Student: The target's chain ends in a glycine, with no side chain to offer, and it lies right in the binding site. The protein is a glyoxalase-like domain-containing protein from Lachnospiraceae.

Its sequence is: MYEYEEECLEVFLKKQAQILGRVEFTTKEEADAFLSDCMACVCENLEEVREYLEEAGMDAYGMSDTELLSQSELFALSGGRFLVVEG

The starting minibinder, of 91 residues, is: GFSPEIRRPLEYYRRLVRRIVREAREAIRSDDEERRRRMRIRVAIVIDRIARVAAYIVRRYPREENLEEVLRILDEYIRELEEVYRRLEER

Here is the predicted structure of the unmutated complex.
């Protein structure tokens, strides 16, 4: 079975061009392998996203919510969660 | 020395680049074509992110005394990644 939730795979497959610039993956198996390679993280809310990006060297605490939500690394999930893909 | 706001991302990307380059070299030696393809795509993402970080640092800390050295270091990270990207592309 997949390492990532079905929703993560579906959202990434739909919106991958956001970070990749083009569609590279077409199957859930491909998406799961890629997200696993990247160690992509599911954050429960925007505050966790700030903490995660701050650890990755971004001045996330200096960003407005709008600026933060515009980052190409963020993929909105249900329940106010986010999939964060950095490579 | 760098200020903490600059030192932290430099250290973070130093570790990330080391890991990515090591994994890329392993993928280059692998017969697994899909592994090499995924690795090439990851390398491209990281190159773009480091370029964006460099641009952000210039905008946010324009008066940093060591800005030229910071940018030189980040450019060096990008060049290392570009080297493995080309090798992955050739396989």

What surrounds that glycine?

Tutor: Besides Gly87, the target presents a hydrophobic patch of Ile19, Leu20, Phe25 and Phe34, a stretch from Ala56 to Met58, and many acidic residues. The binder faces them with its first and second helices. All structures and outcomes here are computed, so they are plausible predictions that no experiment has checked. Each step mutates the template, the best binder so far.

Student: What does Pro9Ser/Leu16Lys/Arg52Lys do?

Tutor: The modelled interface improves, and this becomes the template. In the first helix, Ser9 hydrogen-bonds to the target's Gly57 backbone, where proline only rested, and Lys16 reaches the Gly87 backbone, where leucine had no steady partner. In the second, Lys52 gives up arginine's salt bridge to the target's Glu73 and just brushes Ser72. The new backbone bonds may help, but no mutation can be credited alone.

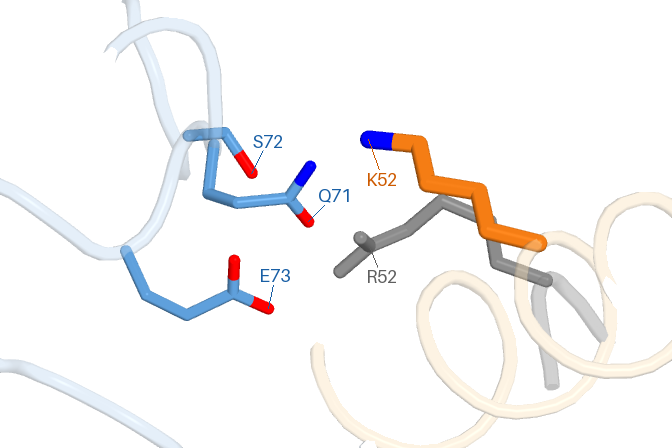
Arg52Lys beside the target's Gln71, Ser72 and Glu73, with the old side chain gray, the new one orange and target residues blue. The close-ups each come from a single predicted structure, whose polar contacts are dashed; the text follows the consensus of the predictions, so the two can differ.

Student: And Arg8Ser/Arg42Lys/Arg49Met?

Tutor: The modelled interface deteriorates sharply. Ser8, in the first helix, loses the salt bridge to the target's Glu54. In the second, Lys42 stays against the target's Asp37, Cys38 and Gly87 but leaves Phe34, while Met49 lies against Glu86, unable to keep arginine's polar links to Gln71 and Glu73. The losses may add up.

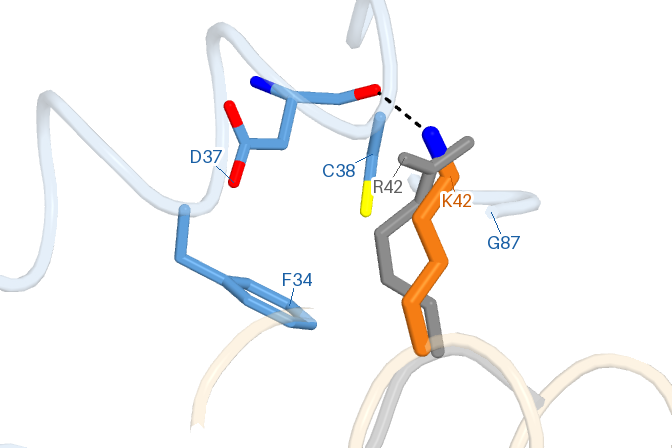
Arg42Lys with the target's Phe34, Asp37, Cys38 and Gly87.

Student: How does Lys16Arg/Ile20Ala/Ile45Lys fare?

Tutor: It brings a large deterioration. Arg16 trades the target's Gly87 for a salt bridge to Glu86, and Ala20, also in the first helix, loses a faint touch on Gly87. Lys45, in the second, pairs with the target's Glu73 but abandons Leu20, Phe34 and Gly87. Putting a charge on the hydrophobic patch is a likely cause, though it is not tested alone.

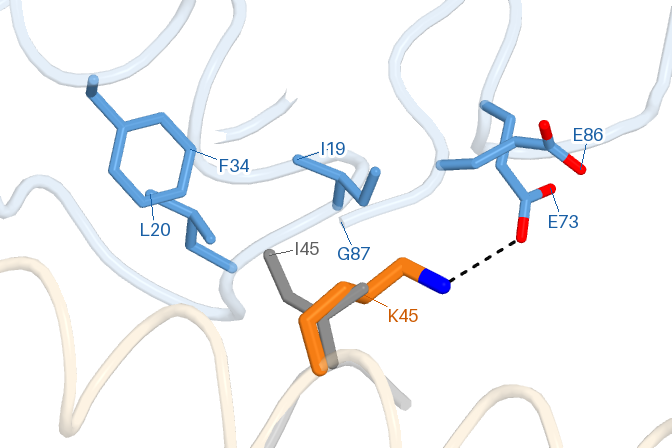
Ile45Lys among the target's Ile19, Leu20, Phe34 and Glu73.

Student: What about Tyr56Leu, late in the second helix?

Tutor: The modelled interface holds level, so the template stays. Tyrosine hydrogen-bonded to the target's Asp59 and leaned on Met63; leucine does neither. The binder's Arg60 picks up the target's Gly62 backbone and Glu67, which may compensate.

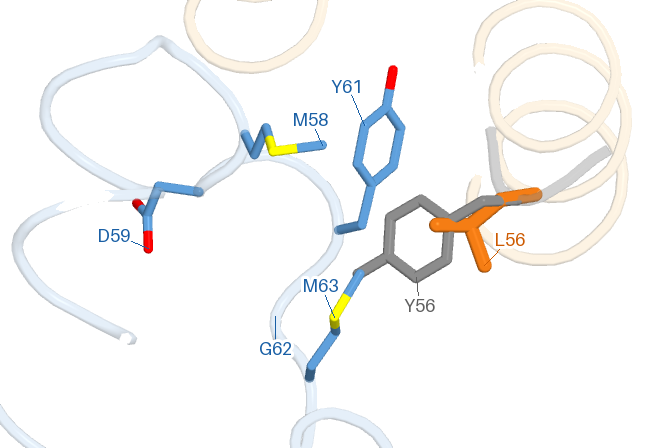
Tyr56Leu near the target's Asp59, Gly62 and Met63.

Student: What comes of Tyr13Arg/Arg42Ala/Tyr61Ser?

Tutor: A much poorer modelled interface. Arg13, in the first helix, gains bonds to the target's Ala56 and Gly87 backbones, which tyrosine only grazed. But Ala42 is too short to cover the target's Phe34, Asp37 and Cys38, and Ser61, in a loop, drops the hydrogen bond to Asp59. The gains apparently cannot offset the losses.

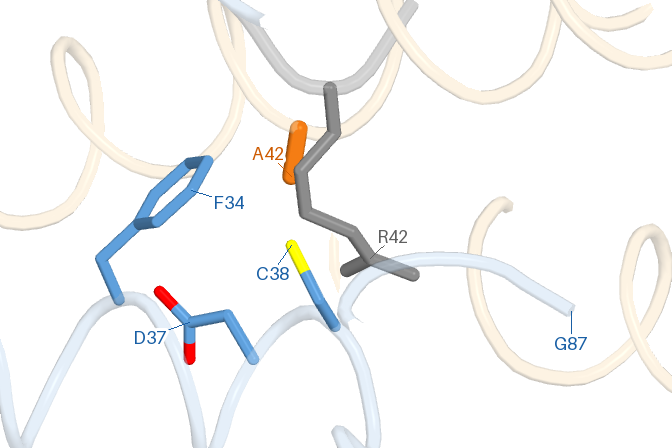
Arg42Ala facing the target's Phe34, Asp37, Cys38 and Gly87.

Student: And Arg49Phe by itself?

Tutor: The modelled interface deteriorates. The ring lies against the target's Ala56, Met58, Glu73 and Glu86, but cannot form arginine's hydrogen bond to Gln71 or salt bridge to Glu73. The binder's Ser9 and Arg42 also lose the target's Gly57 and Phe34, respectively. A rigid ring may fit this acidic spot poorly.

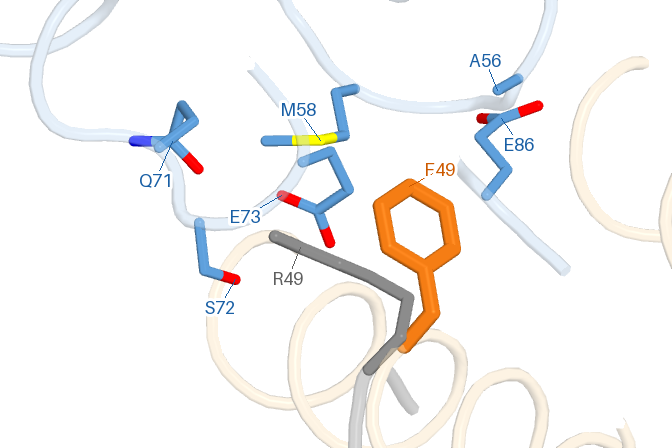
Arg49Phe among the target's Met58, Gln71, Glu73 and Glu86.

Student: Where does Lys16Ser/Arg42Ser/Arg59Asn lead?

Tutor: To a steep deterioration. Ser16 loses the bond to the target's Gly87, Ser42 only skims Phe34, Cys38 and Gly87, and Asn59, at the end of the second helix, loses the salt bridge to Glu67. Replacing Arg42 keeps coinciding with large setbacks, though always alongside other mutations.

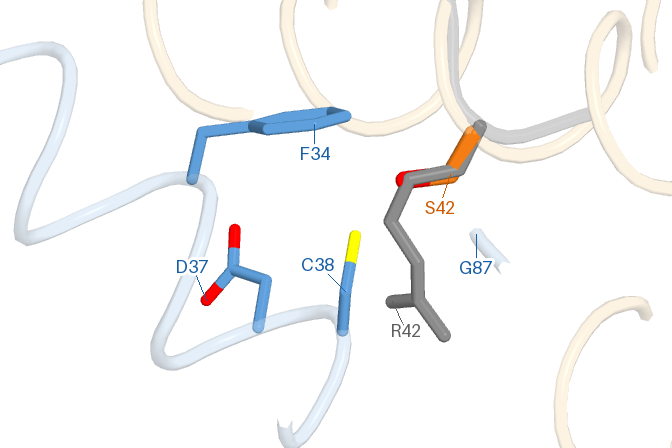
Arg42Ser opposite the target's Phe34, Asp37, Cys38 and Gly87.

Student: Does Ile20Leu matter?

Tutor: The modelled interface is essentially unchanged. Both side chains just graze the target's Gly87, so their different branching probably has little to act on.

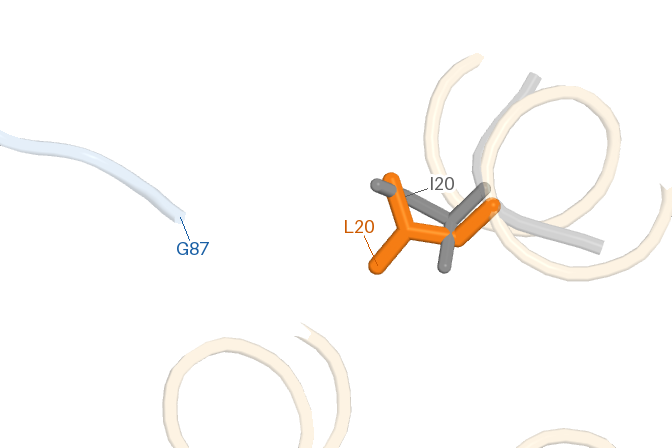
Ile20Leu near the target's Gly87.

Student: What happens with Tyr12Met/Arg38Asn/Arg49Val?

Tutor: The modelled interface deteriorates badly, and the binder has no reliably predicted placement. In the template, Tyr12 of the first helix rests on the target's Ala56 and Gly57. Arg38 of the second covers the target's Phe25, Ala33 and Phe34 and pairs with Asp37, while Arg49 holds Gln71 and Glu73. With the new contacts unknown, the blame cannot be divided.

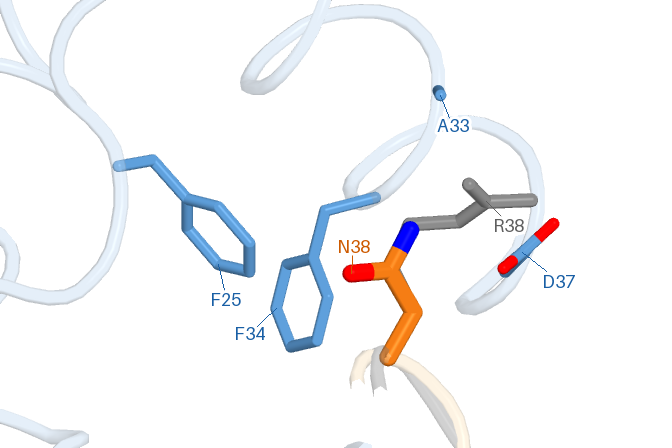
Arg38Asn, laid onto the earlier design's pose, with the target's Phe25, Ala33, Phe34 and Asp37.

Student: How about Lys16Phe?

Tutor: There is no real change. The ring settles against the target's Glu86 in place of lysine's bond to the Gly87 backbone, and the binder's Arg42 takes up a bond to that backbone.

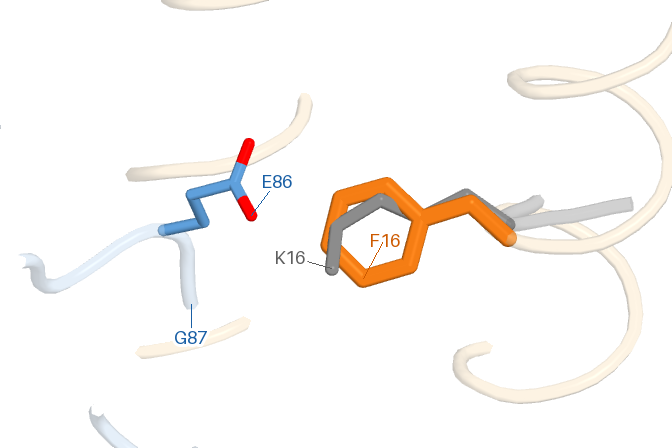
Lys16Phe beside the target's Glu86 and Gly87.

Student: And reversing the charge, with Lys16Glu?

Tutor: Again the modelled interface is about the same. Glu16 finds no steady partner, and the binder's Arg49 moves from the target's Gln71 and Glu73 to Glu86. Lysine's bond to Gly87 therefore seems dispensable.

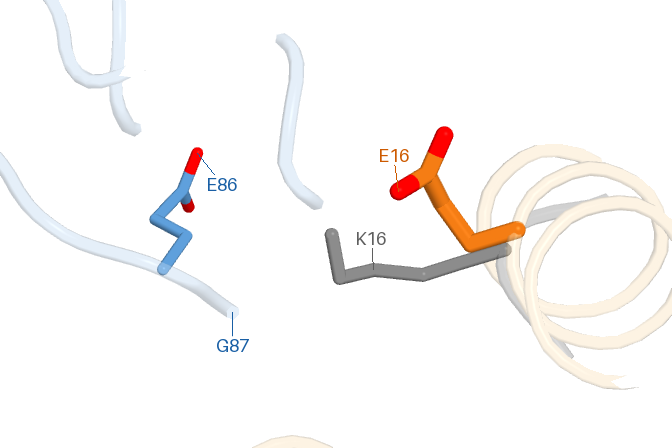
Lys16Glu near the target's Glu86 and Gly87.

Student: What does Arg8Lys do?

Tutor: It leaves the modelled interface much as it was. Lysine keeps the charge but loses the salt bridge to the target's Glu54, which suggests that this pairing contributes little.

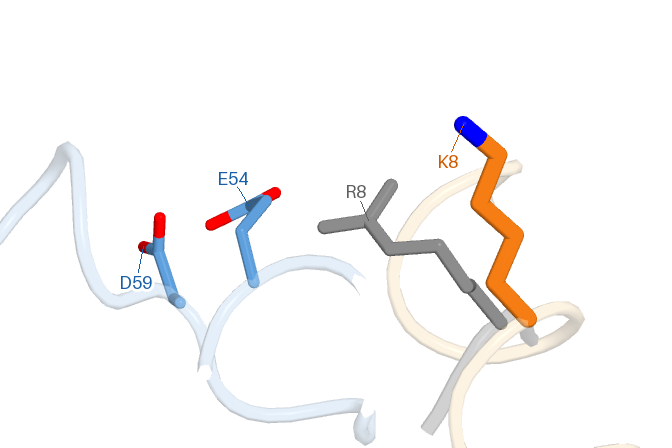
Arg8Lys with the target's Glu54 and Asp59.

Student: And Arg38Val?

Tutor: The modelled interface deteriorates. Valine still touches the target's Phe25 and Phe34 but loses Ala33 and the Asp37 salt bridge, and the binder's Ile41 slips off Phe25. Arginine probably suits this spot because its long carbon stem covers the rings while its charged tip reaches the acid.

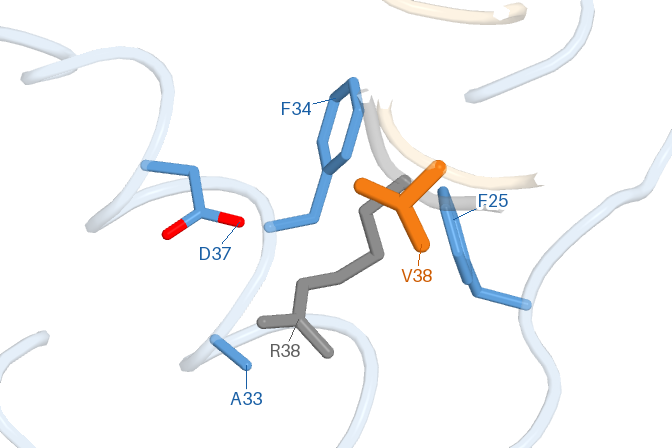
Arg38Val against the target's Phe25, Ala33, Phe34 and Asp37.

Student: What follows from Glu5Asp/Arg38Gln/Tyr56Arg?

Tutor: A severe deterioration. Asp5, early in the first helix, sits near the target's like-charged Glu54, whereas glutamate only grazed Asp59. Gln38 keeps just the target's Phe25. Arg56 loses tyrosine's hydrogen bond but stays against Asp59 and Met63 and pairs with Glu67. Given the valine result, losing Arg38 plausibly contributes.

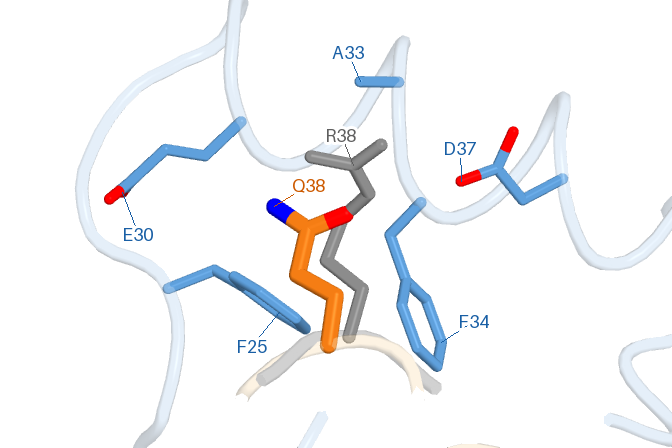
Arg38Gln with the target's Phe25, Ala33, Phe34 and Asp37.

Student: How does Tyr12His/Arg49Glu/Tyr56Phe turn out?

Tutor: The modelled interface neither improves nor deteriorates. His12 keeps tyrosine's contacts and adds a bond to the target's Ala56 backbone, while Phe56 rests on Asp59 without a hydrogen bond. Glu49 bonds to the target's Gly87 backbone but sits near the like charges of Glu73 and Glu86. The contacts do not fully explain why this is tolerated, but position 49 need not always be positive.

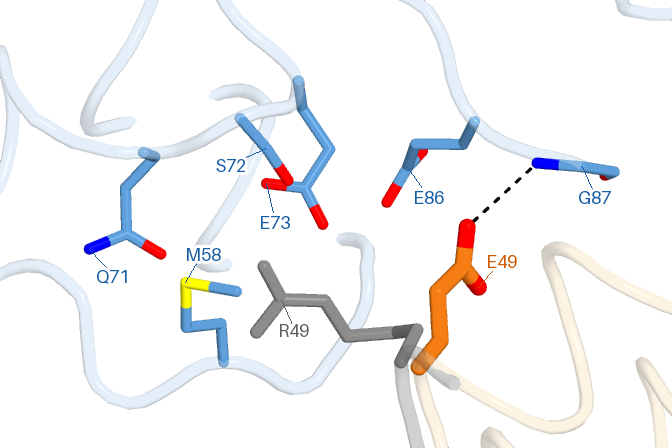
Arg49Glu among the target's Gln71, Glu73, Glu86 and Gly87.

Student: And Tyr12Gly?

Tutor: The modelled interface improves, making this the new template. Glycine hardly touches the target's Ala56 and Gly57, where the ring used to rest, and the binder's Lys16 lets go of Gly87. However, the binder's Tyr13 now lies against the target's Gly57 and Met58, and Arg49 also meets Met58. Removing bulk may let these neighbours settle closer.

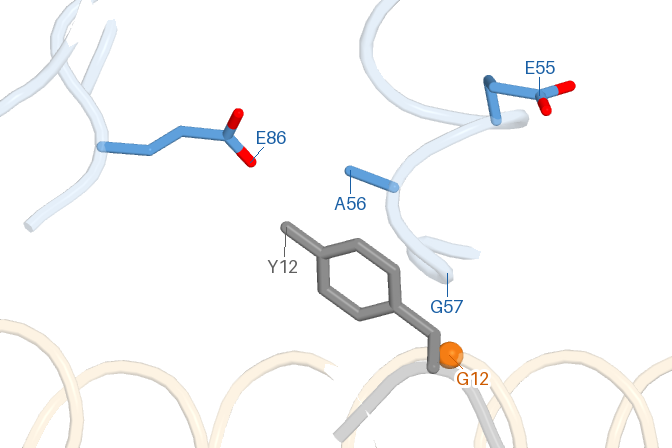
Tyr12Gly beside the target's Ala56 and Gly57.

Student: What about Arg40Lys/Ile41Ser/Val46Ile, all in the second helix?

Tutor: It makes no appreciable difference, and the template stays. Position 40 has no steady partner either way, and Ile46 meets the target's Gly87 as valine did. Ser41 keeps the target's Phe34 but loses Glu24 and Phe25. The binder's Arg37 newly covers Phe25 and pairs with Glu30, perhaps making up the loss.

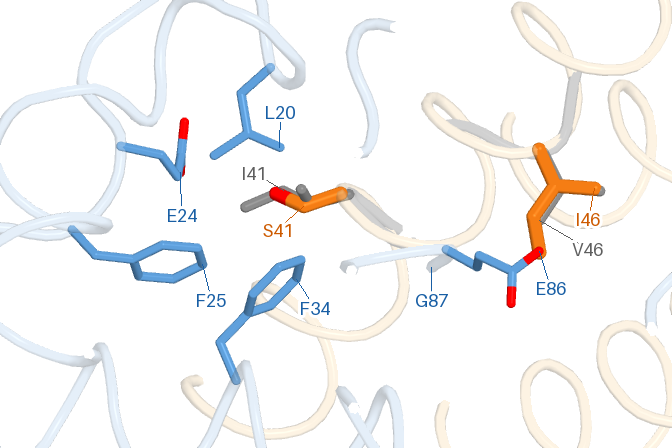
Ile41Ser and Val46Ile with the target's Glu24, Phe25, Phe34 and Gly87.

Student: And Arg8Met?

Tutor: The modelled interface stays comparable. Methionine forfeits the salt bridge to the target's Glu54 and only brushes Gly57, while the binder's Lys16 regains Gly87. As with lysine, the bridge appears optional.

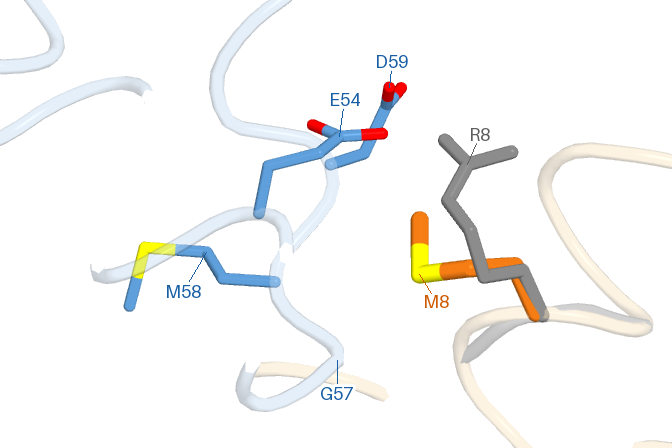
Arg8Met near the target's Glu54 and Gly57.

Student: What does Arg49Tyr give?

Tutor: A modelled interface that deteriorates. Tyrosine keeps the target's Met58 but loses Gln71 and Glu73, and the binder's Arg8 parts from Glu54. As with phenylalanine, a bulky ring seems to suit this spot less than a flexible polar chain.

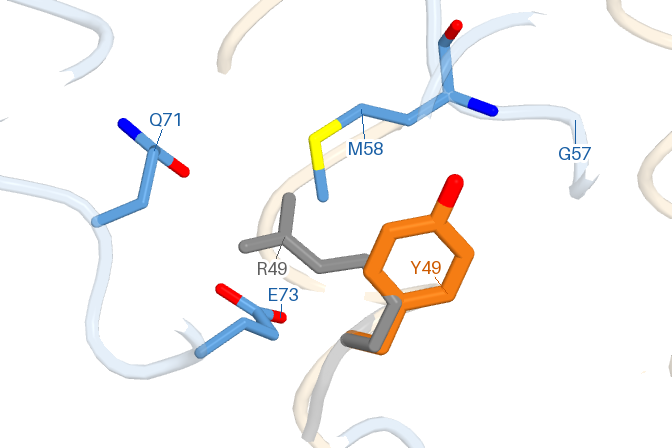
Arg49Tyr with the target's Met58, Gln71 and Glu73.

Student: Which design is best overall?

Tutor: The one carrying Pro9Ser/Tyr12Gly/Leu16Lys/Arg52Lys. Its modelled interface improves on the start and is confidently predicted.

Its sequence is: GFSPEIRRSLEGYRRKVRRIVREAREAIRSDDEERRRRMRIRVAIVIDRIAKVAAYIVRRYPREENLEEVLRILDEYIRELEEVYRRLEER

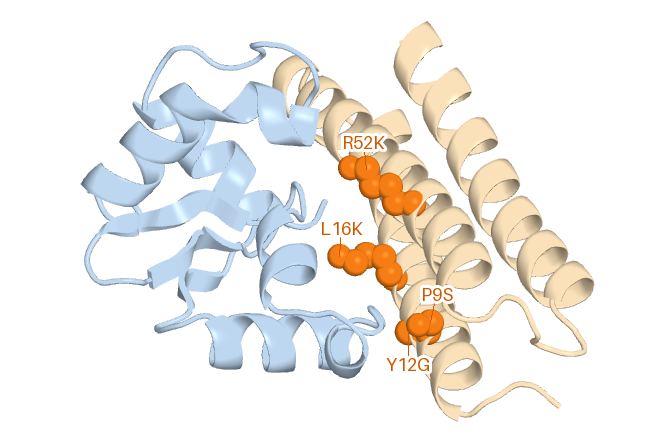
The whole final complex, with the target pale blue, the binder pale orange and side chains that differ from the start as orange spheres.

Student: So what does this target want from a binder?

Tutor: The predictions favor a second helix that covers the hydrophobic patch and reaches the acids around it. Arg38 has the clearest support, spanning the target's Phe25 and Phe34 and pairing with Asp37. Arg42 and a hydrophobic Ile45, both on the target's Phe34 and Gly87, also look important, though that evidence comes from combined mutations. At 49, arginine fares better than aromatic rings, although glutamate is tolerated in one combination.

In the first helix, the predictions favor glycine over tyrosine at 12, with Tyr13 against the target's Gly57 and Met58. Ser9 bonds to that stretch's backbone, though its own share is untested. Binder positions 8, 16, 20 and 56 accept the single substitutions tried. The predictions argue against shortening Arg38 or placing a ring at 49 and, less certainly, against replacing Arg42 or putting a charge at 45.